# Nanobody variants against a Glycomyces AbiEii/AbiGii family protein

The target was a nucleotidyl transferase AbiEii/AbiGii toxin family protein from Glycomyces.

Target sequence: MADARRMTHDGAQLIGLVWRLVREGVFNRDDFVITGSARMLATGHRRRLSDIDIVARGETWRRTVELVRFGQGYTERTAISGAKVVRLCEGMVEVCDHWFMPESDTDELIDRADDIEGLRYMSLQDLKAYKEHLDRPKDRIDLALLERRTRPAAATLPTCALPERGNQLVGV

Starting nanobody, numbered sequentially along the chain: DVQLQESGGGLVQAGGSLRLSCAASGSSITDYGVGWWRQAPGKEREFVARIKRDGKITLADSVKGRFTISIDSAENTLALQMNRLKPEDTAVYYCFAIYDDFYWGQGTQVTVSS

Computed backbone of the complex, before any changes:
């Protein structure tokens, strides 16, 4: 049957998985960025996604790959570029060590990301650029949504004031 | 579904030219954004060039001024004209098409000797 990745999930649940990986020491907040349509969770233009895409570097990437060796994830090739990625959390979290856009640099992507309540999200400029590049029907829908004003989502994304001690999960 | 088949790869001396072709079947190529990616040995696949459905062309910086991408709608083909080839252009070149999903060809080898 369909895996969890094929279904849509509440954005708060997906971000909660990212915070769990931070709390467990797999993800270091300085070494990854939340990419793709998940940026629209933070802007309030989307509430649900099928998965969350991460670009990671350094120890975060290494630890992600290591989890596969211990049976706590799997690898696959993406359709968009053929890149090798790691899928964690029953496929709901996808991690890669680079972004597919021409001339993209992982360090720059992470360094220019927006810090929103303790997590780095892809900048709006990078978000719009890749959607304009791909120009799929769903990308055009997302670009149109981004032109509309929003209130912040009524259900805020989970936060963690201290990730080493932080256990603030979805469900506020 | 669209099916894609590349041709035109081969061995060429640095400074030379090569023209790749990608034949589409099962659908009209004009229904898709279409383009080329390449993969050098030991590296991840990288973007080369694309034509969007509206005709807008995007080229990777590394190939601007040297590569030209075009569509022949009558023949239902996509072409990549590669001029002033360099050894770093050596790769397997993949044709791709995109609308709601991604469709890939099997790849064609381009080898540029110095």
């Amino acid at each position: 049957m369909a895996d969890a990745r094929r279904m849509t999930h509440d954005g708060a649940q997906l971000i909660g998985l990212v915070w769990r990986l931070v709390r467990e020491g797999v993800f270091n907040r300085d070494d990854f960025v939340i990419t793709g349509s998940a940026r629209m969770l933070a802007t309030g233009h989307r509430r649900r996604l099928s998965d969350i895409d991460i670009v990671a570097r350094g120890e975060t990437w290494r630890r992600t790959v290591e989890l596969v060796r211990f049976g706590q994830g799997y690898t696959e090739r993406t359709a968009i570029s053929g890149a090798k990625v790691v899928r964690l959390c029953e496929g709901m979290v996808e991690v890669c060590d680079h972004w597919f856009m021409p001339e993209s640099d992982t360090d720059e992507l992470i360094d220019r990301a927006d810090d929103i309540e303790g997590l780095r999200y892809m900048s709006l400029q990078d978000l719009k650029a890749y959607k304009e590049h791909l120009d799929r029907p769903k990308d055009r829908i997302d670009l149109a949504l981004l032109e509309r004003r929003t209130r912040p989502a009524a259900a805020t994304l989970p936060t963690c004031a201290l990730p080493e001690r932080g256990n603030q999960l979805v469900g506020v | 579904d669209v099916q894609l088949q590349e041709s035109g790869g081969g061995l060429v001396q640095a400074g030379g030219s090569l023209r790749l072709s990608c034949a589409a079947s099962g659908s009209s190529i004009t229904d898709y954004g279409v383009g080329w990616w390449r993969q050098a040995p030991g590296k991840e696949r990288e973007f080369v060039a694309r034509i969007k459905r509206d005709g807008k062309i995007t080229l990777a910086d590394s190939v601007k001024g040297r590569f030209t991408i075009s569509i022949d709608s009558a023949e239902n083909t996509l072409a990549l004209q590669m001029n002033r080839l360099k050894p770093e252009d050596t790769a397997v070149y993949y044709c791709f098409a995109i609308y709601d999903d991604f469709y890939w060809g099997q790849g064609t080898q381009v080898t540029v000797s110095s």

All structures here were predicted, and effects on binding were computed from those models rather than measured.

## CDR3 and CDR2 along target L134 to R140

R53H/I98F, in CDR2 and CDR3 of the binder, was computed to be strongly unfavorable relative to the starting design, which served as the template (the best design so far). R53 had been near the like charge of target R140, and I98 had rested against target L134 and R136. The variant could not be placed reliably on the target, so neither change could be singled out.

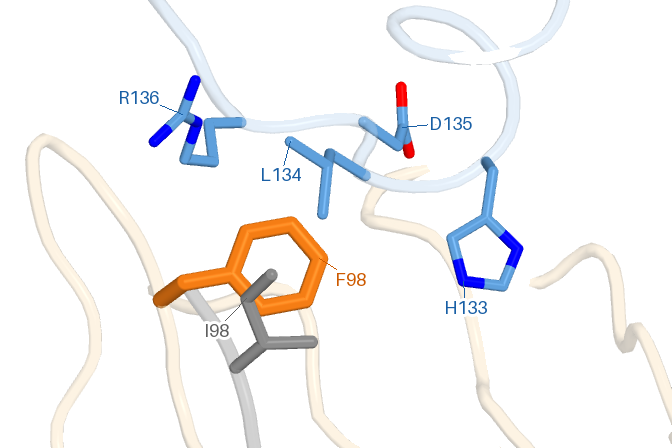
I98F near target H133, L134, D135 and R136, with the old side chain in gray, the new one in orange and target residues in blue. Each close-up shows one of several predicted models, with close polar atoms joined by dashes; the description keeps to bonds found in a majority of the models.

Y99F, in CDR3, left predicted binding essentially unchanged. Both rings lay against target P137, suggesting that the tyrosine hydroxyl added little in this setting. The template stayed as it was.

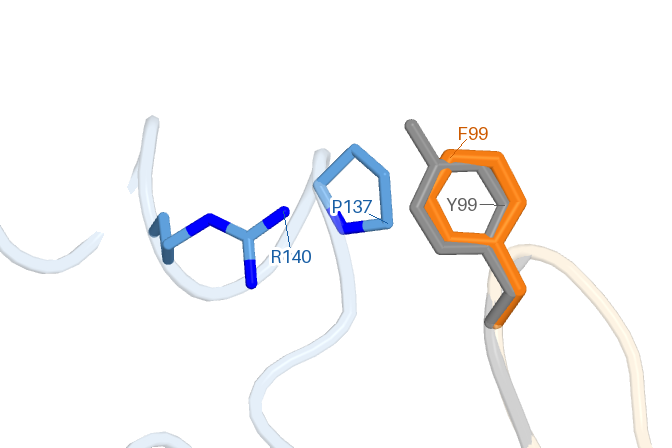
Y99F beside target P137 and R140.

I98W/Y99R came out about level in the prediction and was not kept. W98 retained the contacts with target L134 and R136 and added a hydrogen bond to the L134 backbone, whereas R99 only grazed the proline that Y99 had covered. Framework R45 and W104 gained contacts with target G82 and S81, respectively, while binder D54 approached the like charge of target D135. Gains and losses may have cancelled.

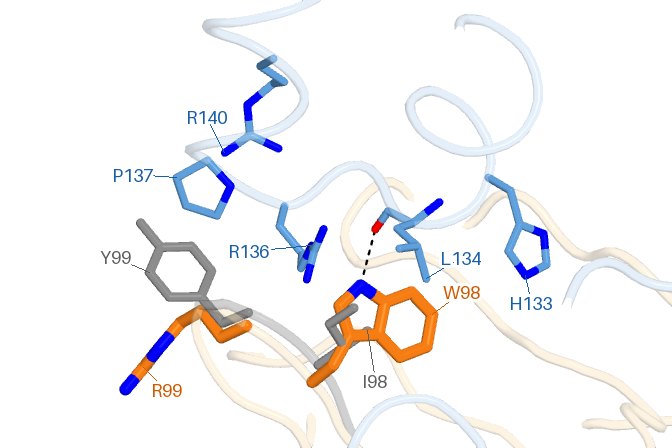
I98W/Y99R with target L134, R136 and P137.

## CDR1 and CDR2 at target H133 and L134

G33N/R50H, in CDR1 and CDR2, improved predicted binding. G33 had made no consistent contact, while R50 had hydrogen-bonded to the backbone of target H133 and L134. Now N33 bonded to the L134 backbone and H50 leaned on H133. Binder W104 also gained contact with target S81, and binder I98 lost contact with target L134.

A short, neutral amide may satisfy this backbone at less cost than a long, charged arginine, although neither change was tested alone. Both entered the template.

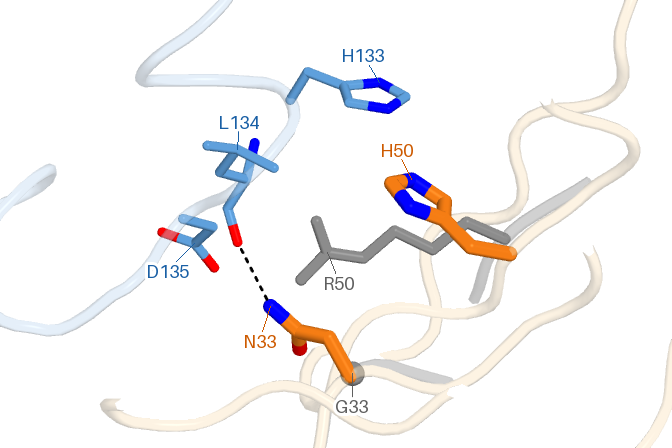
G33N/R50H with target H133, L134 and D135.

## CDR3 over target L134, R136 and P137

D100L, in CDR3, was predicted to destabilize the complex greatly. D100 had only brushed target R136 and P137, yet the leucine variant had no dependable binding mode. Such light contacts did not explain the loss; aspartate might support the loop's shape or complement the nearby positive charge.

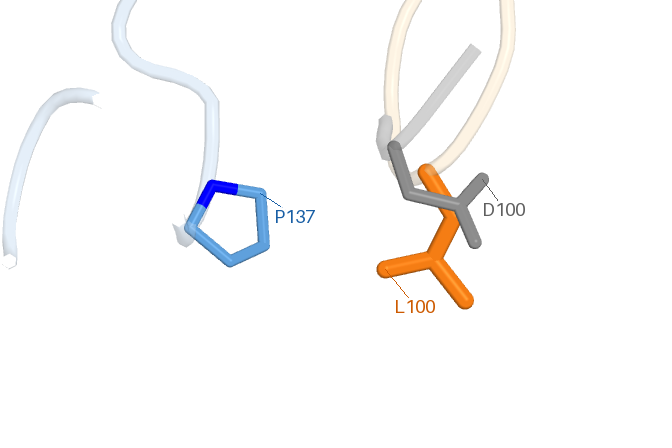
D100L overlaid on the template's pose, near target P137.

With D100P, computed binding also fell sharply, and the placement of the binder was again uncertain. Proline removes the charge, as leucine does, and also restricts the backbone. Both results suggested that a nonpolar residue suited this position poorly, and D100 was retained.

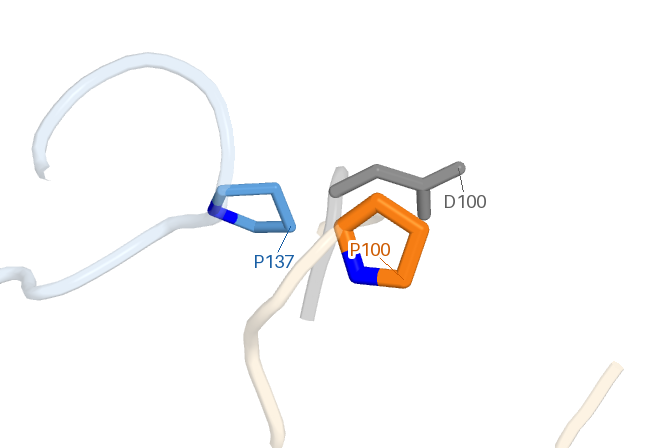
D100P overlaid on the template's pose, near target P137.

I98L came out ahead in the prediction. In the template, I98 had lain against target R136 alone, whereas L98 reached target L134 as well. Moving the branch one carbon farther from the backbone probably gave a better nonpolar fit.

Other contacts shifted too. Framework W37 traded target F100 for I80, and framework E44 met target A83 and replaced its packing against target H98 with a hydrogen bond. Binder R53 lost a hydrogen bond to the backbone of target D135. The template now carried G33N/R50H/I98L.

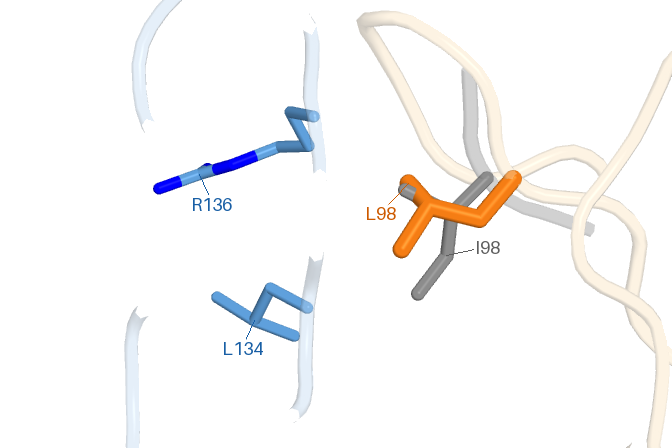
I98L with target L134 and R136.

Y99E/F102Y, both in CDR3, greatly reduced predicted binding and was dropped. E99 still met target P137, but Y102 kept only target I80 where F102 had also touched L134. Framework R45 lost a hydrogen bond to the backbone of target A79. Added polarity beside nonpolar target residues may have been costly at either position.

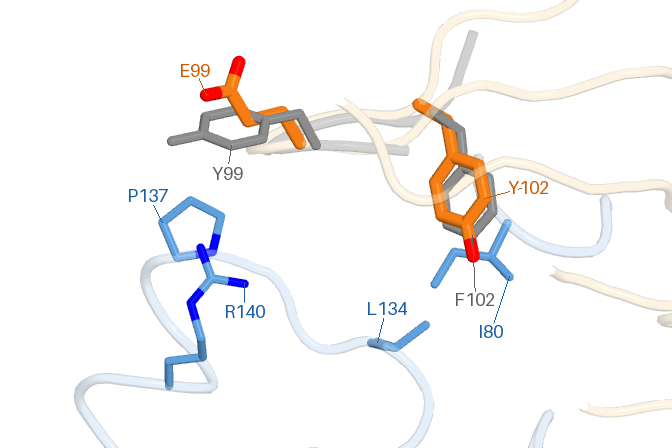
Y99E/F102Y with target I80, L134, P137 and R140.

Y99F, repeated on the current template, came out far behind in the prediction and was not kept. The ring stayed on target P137, so the local contact did not explain the drop. Farther away, binder W37 lost target I80, and binder E44 lost target A83 and its hydrogen bond to target H98. The same change had been neutral earlier, so its effect depended on the surrounding sequence.

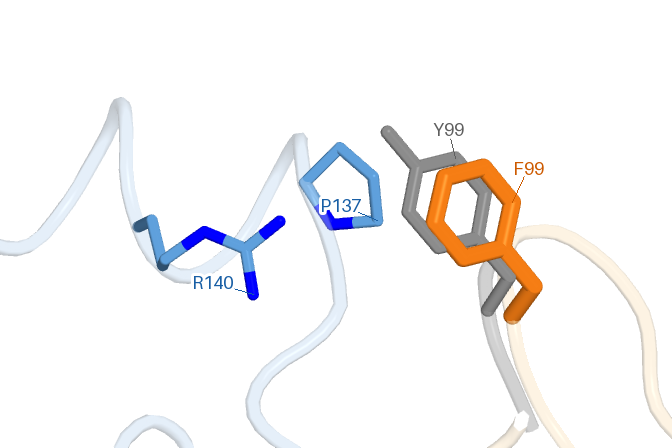
Y99F near target P137 and R140.

Y99W/D100T was computed to be strongly unfavorable, leaving the template intact. Both new side chains sat against target P137, which D100 had scarcely reached. The same W37 and E44 contacts disappeared as with Y99F, although E44 now formed a salt bridge with target R77 and packed against target H98. Loss of the aspartate would fit the earlier results at position 100, but the larger ring could also have contributed.

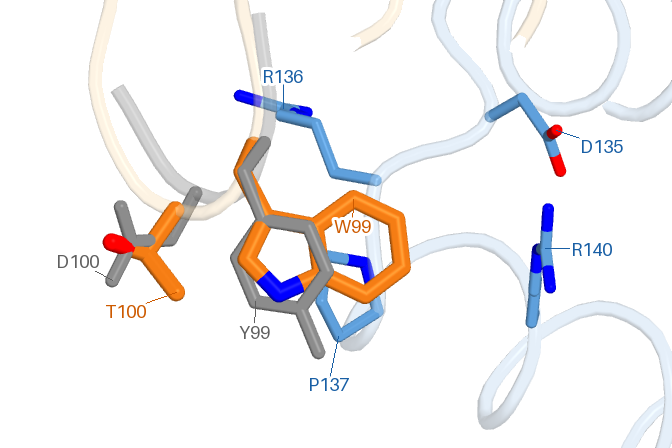
Y99W/D100T with target D135, R136, P137 and R140.

## The surface between target I80 and L134

N33W/F102M, in CDR1 and CDR3, sent computed binding steeply down. N33 had hydrogen-bonded to the backbone of target L134, and F102 had spanned target I80 and L134. No trustworthy model of the new contacts emerged. Replacing a small amide with a bulky indole so close to the target backbone was a plausible cause, though not an isolated one.

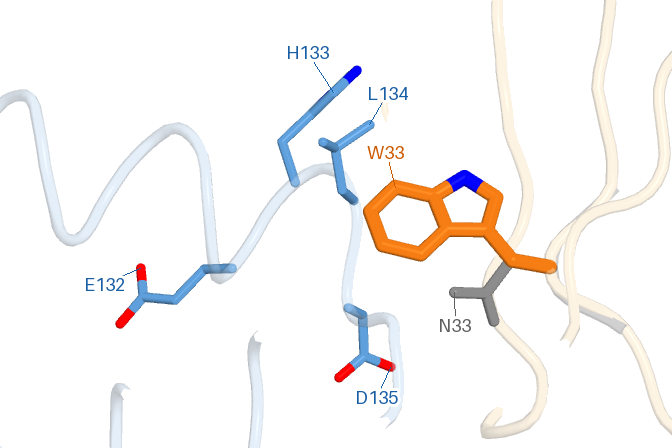
N33W overlaid on the template's pose, with target E132, H133, L134 and D135.

L98W/F102L was predicted to destabilize the complex severely. It replaced both CDR3 side chains that had rested on target L134, and the binder's position became uncertain. Tryptophan at 98 had been tolerated alongside Y99R in the starting design, so its size alone was not a sufficient explanation.

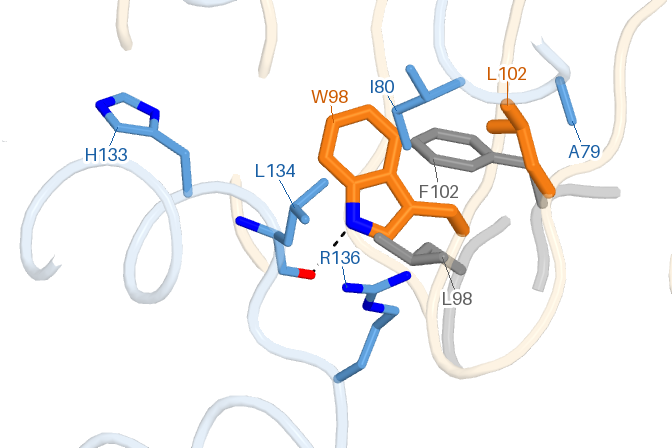
L98W/F102L with target A79, I80, L134 and R136.

L98D/F102W fell far behind in the prediction, also without a reliable pose. Aspartate might in principle pair with target R136, but it removed the leucine surface that had met target L134, while tryptophan added bulk near target I80. Either could have been responsible. The template remained G33N/R50H/I98L.

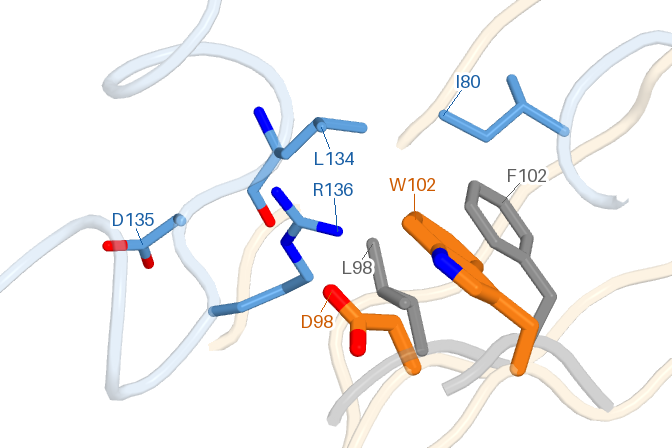
L98D/F102W overlaid on the template's pose, with target I80, L134, D135 and R136.

Y99F/F102M was computed to be favorable, and both changes joined the template. F99 stayed on target P137, which binder D100 now also packed against. M102 lay along target A79 and I80, where F102 had contacted I80 and L134. Framework W37 and E44 rearranged as they had with Y99W/D100T, including the salt bridge to target R77, so those shifts alone could not account for the gain.

Because Y99F by itself had been strongly unfavorable on the same template, F102M made the difference when F99 was present. Flexible methionine may have followed this target loop better than a rigid ring. Its effect as a single change remained unknown.

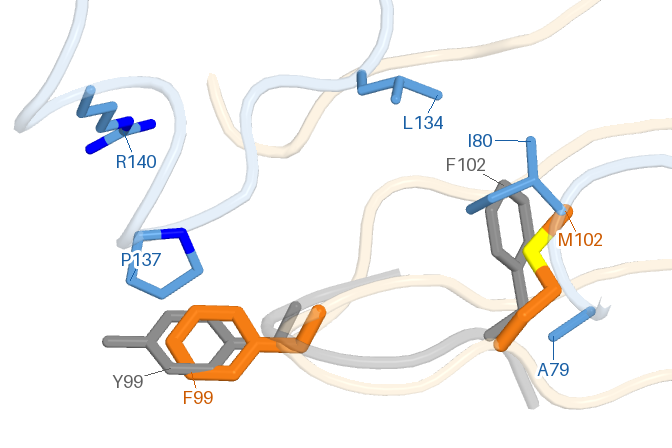
Y99F/F102M with target A79, I80, L134 and P137.

## Binder positions 98 and 99 around target R136

With L98V/F99Q, predicted binding was greatly reduced, and the pair was discarded. L98 had contacted target L134 and R136, and F99 had covered target P137; the new contacts could not be established. Valine is shorter than leucine and glutamine is polar, so nonpolar packing may have suffered at both sites.

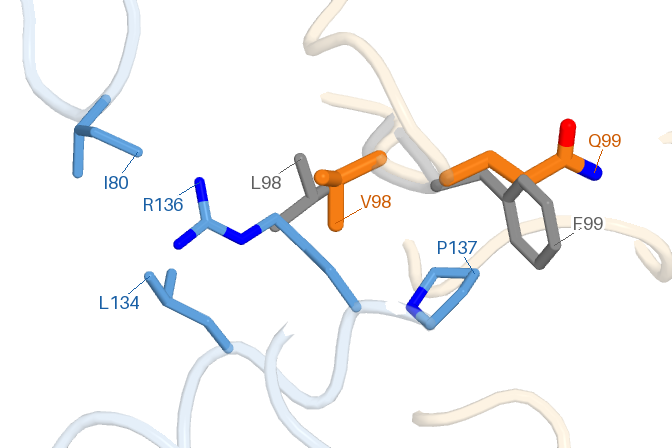
L98V/F99Q with target I80, L134, R136 and P137.

R53H/L98Y came out far behind the template in the prediction, with no well-defined complex. Although near target R140, binder R53 had formed both a salt bridge and a backbone hydrogen bond with target D135 in this template. A shorter, mostly neutral histidine would probably forfeit these, and tyrosine might fit the leucine site poorly. Both variants containing R53H also put an aromatic ring at 98, so the effects could not be separated.

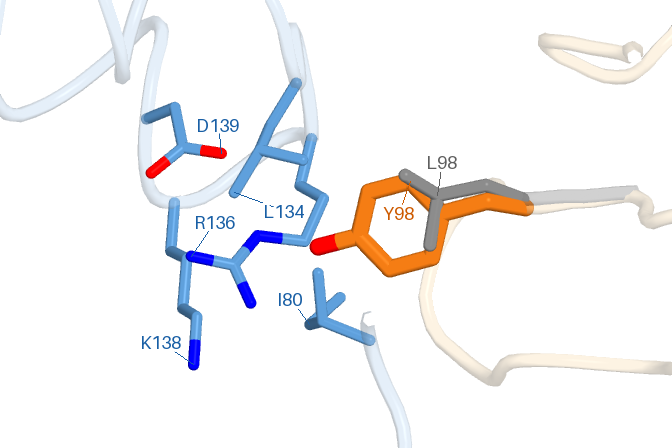
L98Y overlaid on the template's pose, with target I80, L134, R136, K138 and D139.

F99G was computed to be highly unfavorable and was not kept. Glycine only skimmed target R136 and P137, and a new hydrogen bond from binder N33 to the backbone of target D135 did not compensate. Losing the ring against the proline, perhaps together with greater loop flexibility, was the likely cost.

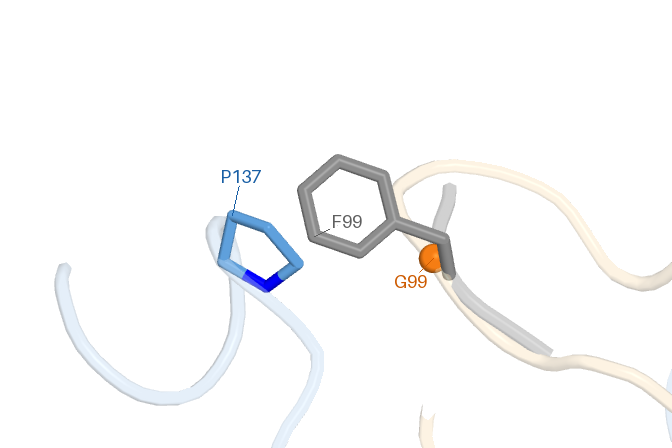
F99G beside target P137.

L98M lowered computed binding sharply, so L98 stayed. Leucine had fitted against target L134 and R136, whereas the methionine variant gave no credible pose. Since the two are similar in size and both nonpolar, the branched shape of leucine appeared to matter.

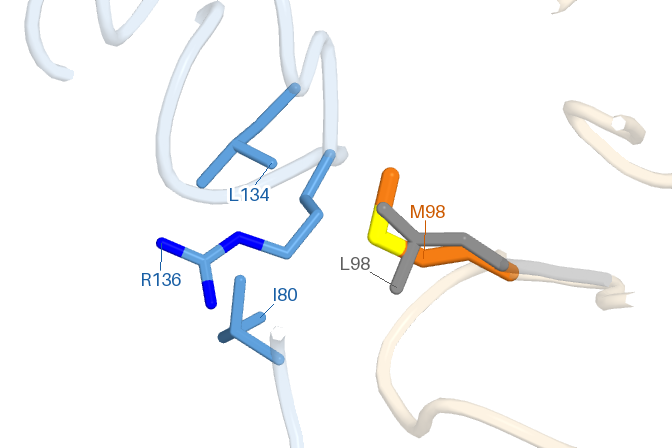
L98M with target I80, L134 and R136.

## The whole interface

The best design carried G33N/R50H/I98L/Y99F/F102M. It came out far ahead of the starting nanobody in the prediction, and its interface was modelled with confidence.

Final sequence: DVQLQESGGGLVQAGGSLRLSCAASGSSITDYNVGWWRQAPGKEREFVAHIKRDGKITLADSVKGRFTISIDSAENTLALQMNRLKPEDTAVYYCFALFDDMYWGQGTQVTVSS

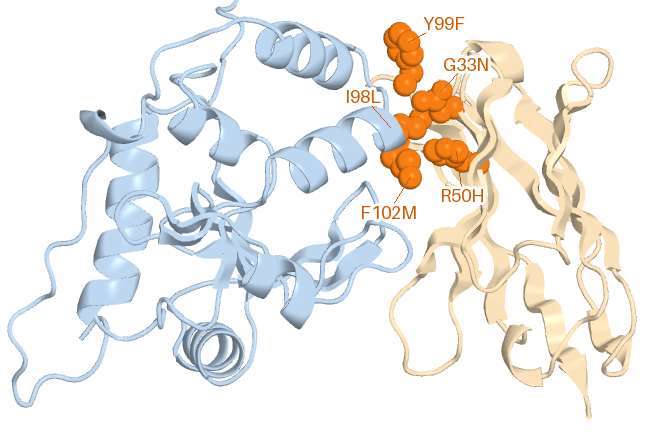
The final complex, with the target in pale blue, the binder in pale orange and the side chains that differ from the start as orange spheres.

The predictions favored a binder that met the target's E132 to P137 segment with both hydrogen bonds and closely fitted nonpolar side chains. On the polar side, binder N33, K52 and R53 bonded to the backbone of target L134, E132 and D135, respectively, and R53 also paired with the charge of D135. The small amide at 33 was favored together with H50, which rested on target H133.

In CDR3, the preferred combination was leucine at 98 against target L134 and R136, a phenyl ring at 99 and aspartate at 100 against target P137, and flexible methionine at 102 along target A79 and I80. The framework, which was never varied, supplied aromatic contacts from W37, F47 and W104 and a salt bridge from E44 to target R77.

As single changes, the predictions disfavored methionine at 98, glycine at 99, and leucine or proline at 100. Evidence against tryptophan at 33, histidine at 53 and other replacements in CDR3 came only from paired changes. Phenylalanine at 99 was favored only alongside M102, so those two were best treated as a unit.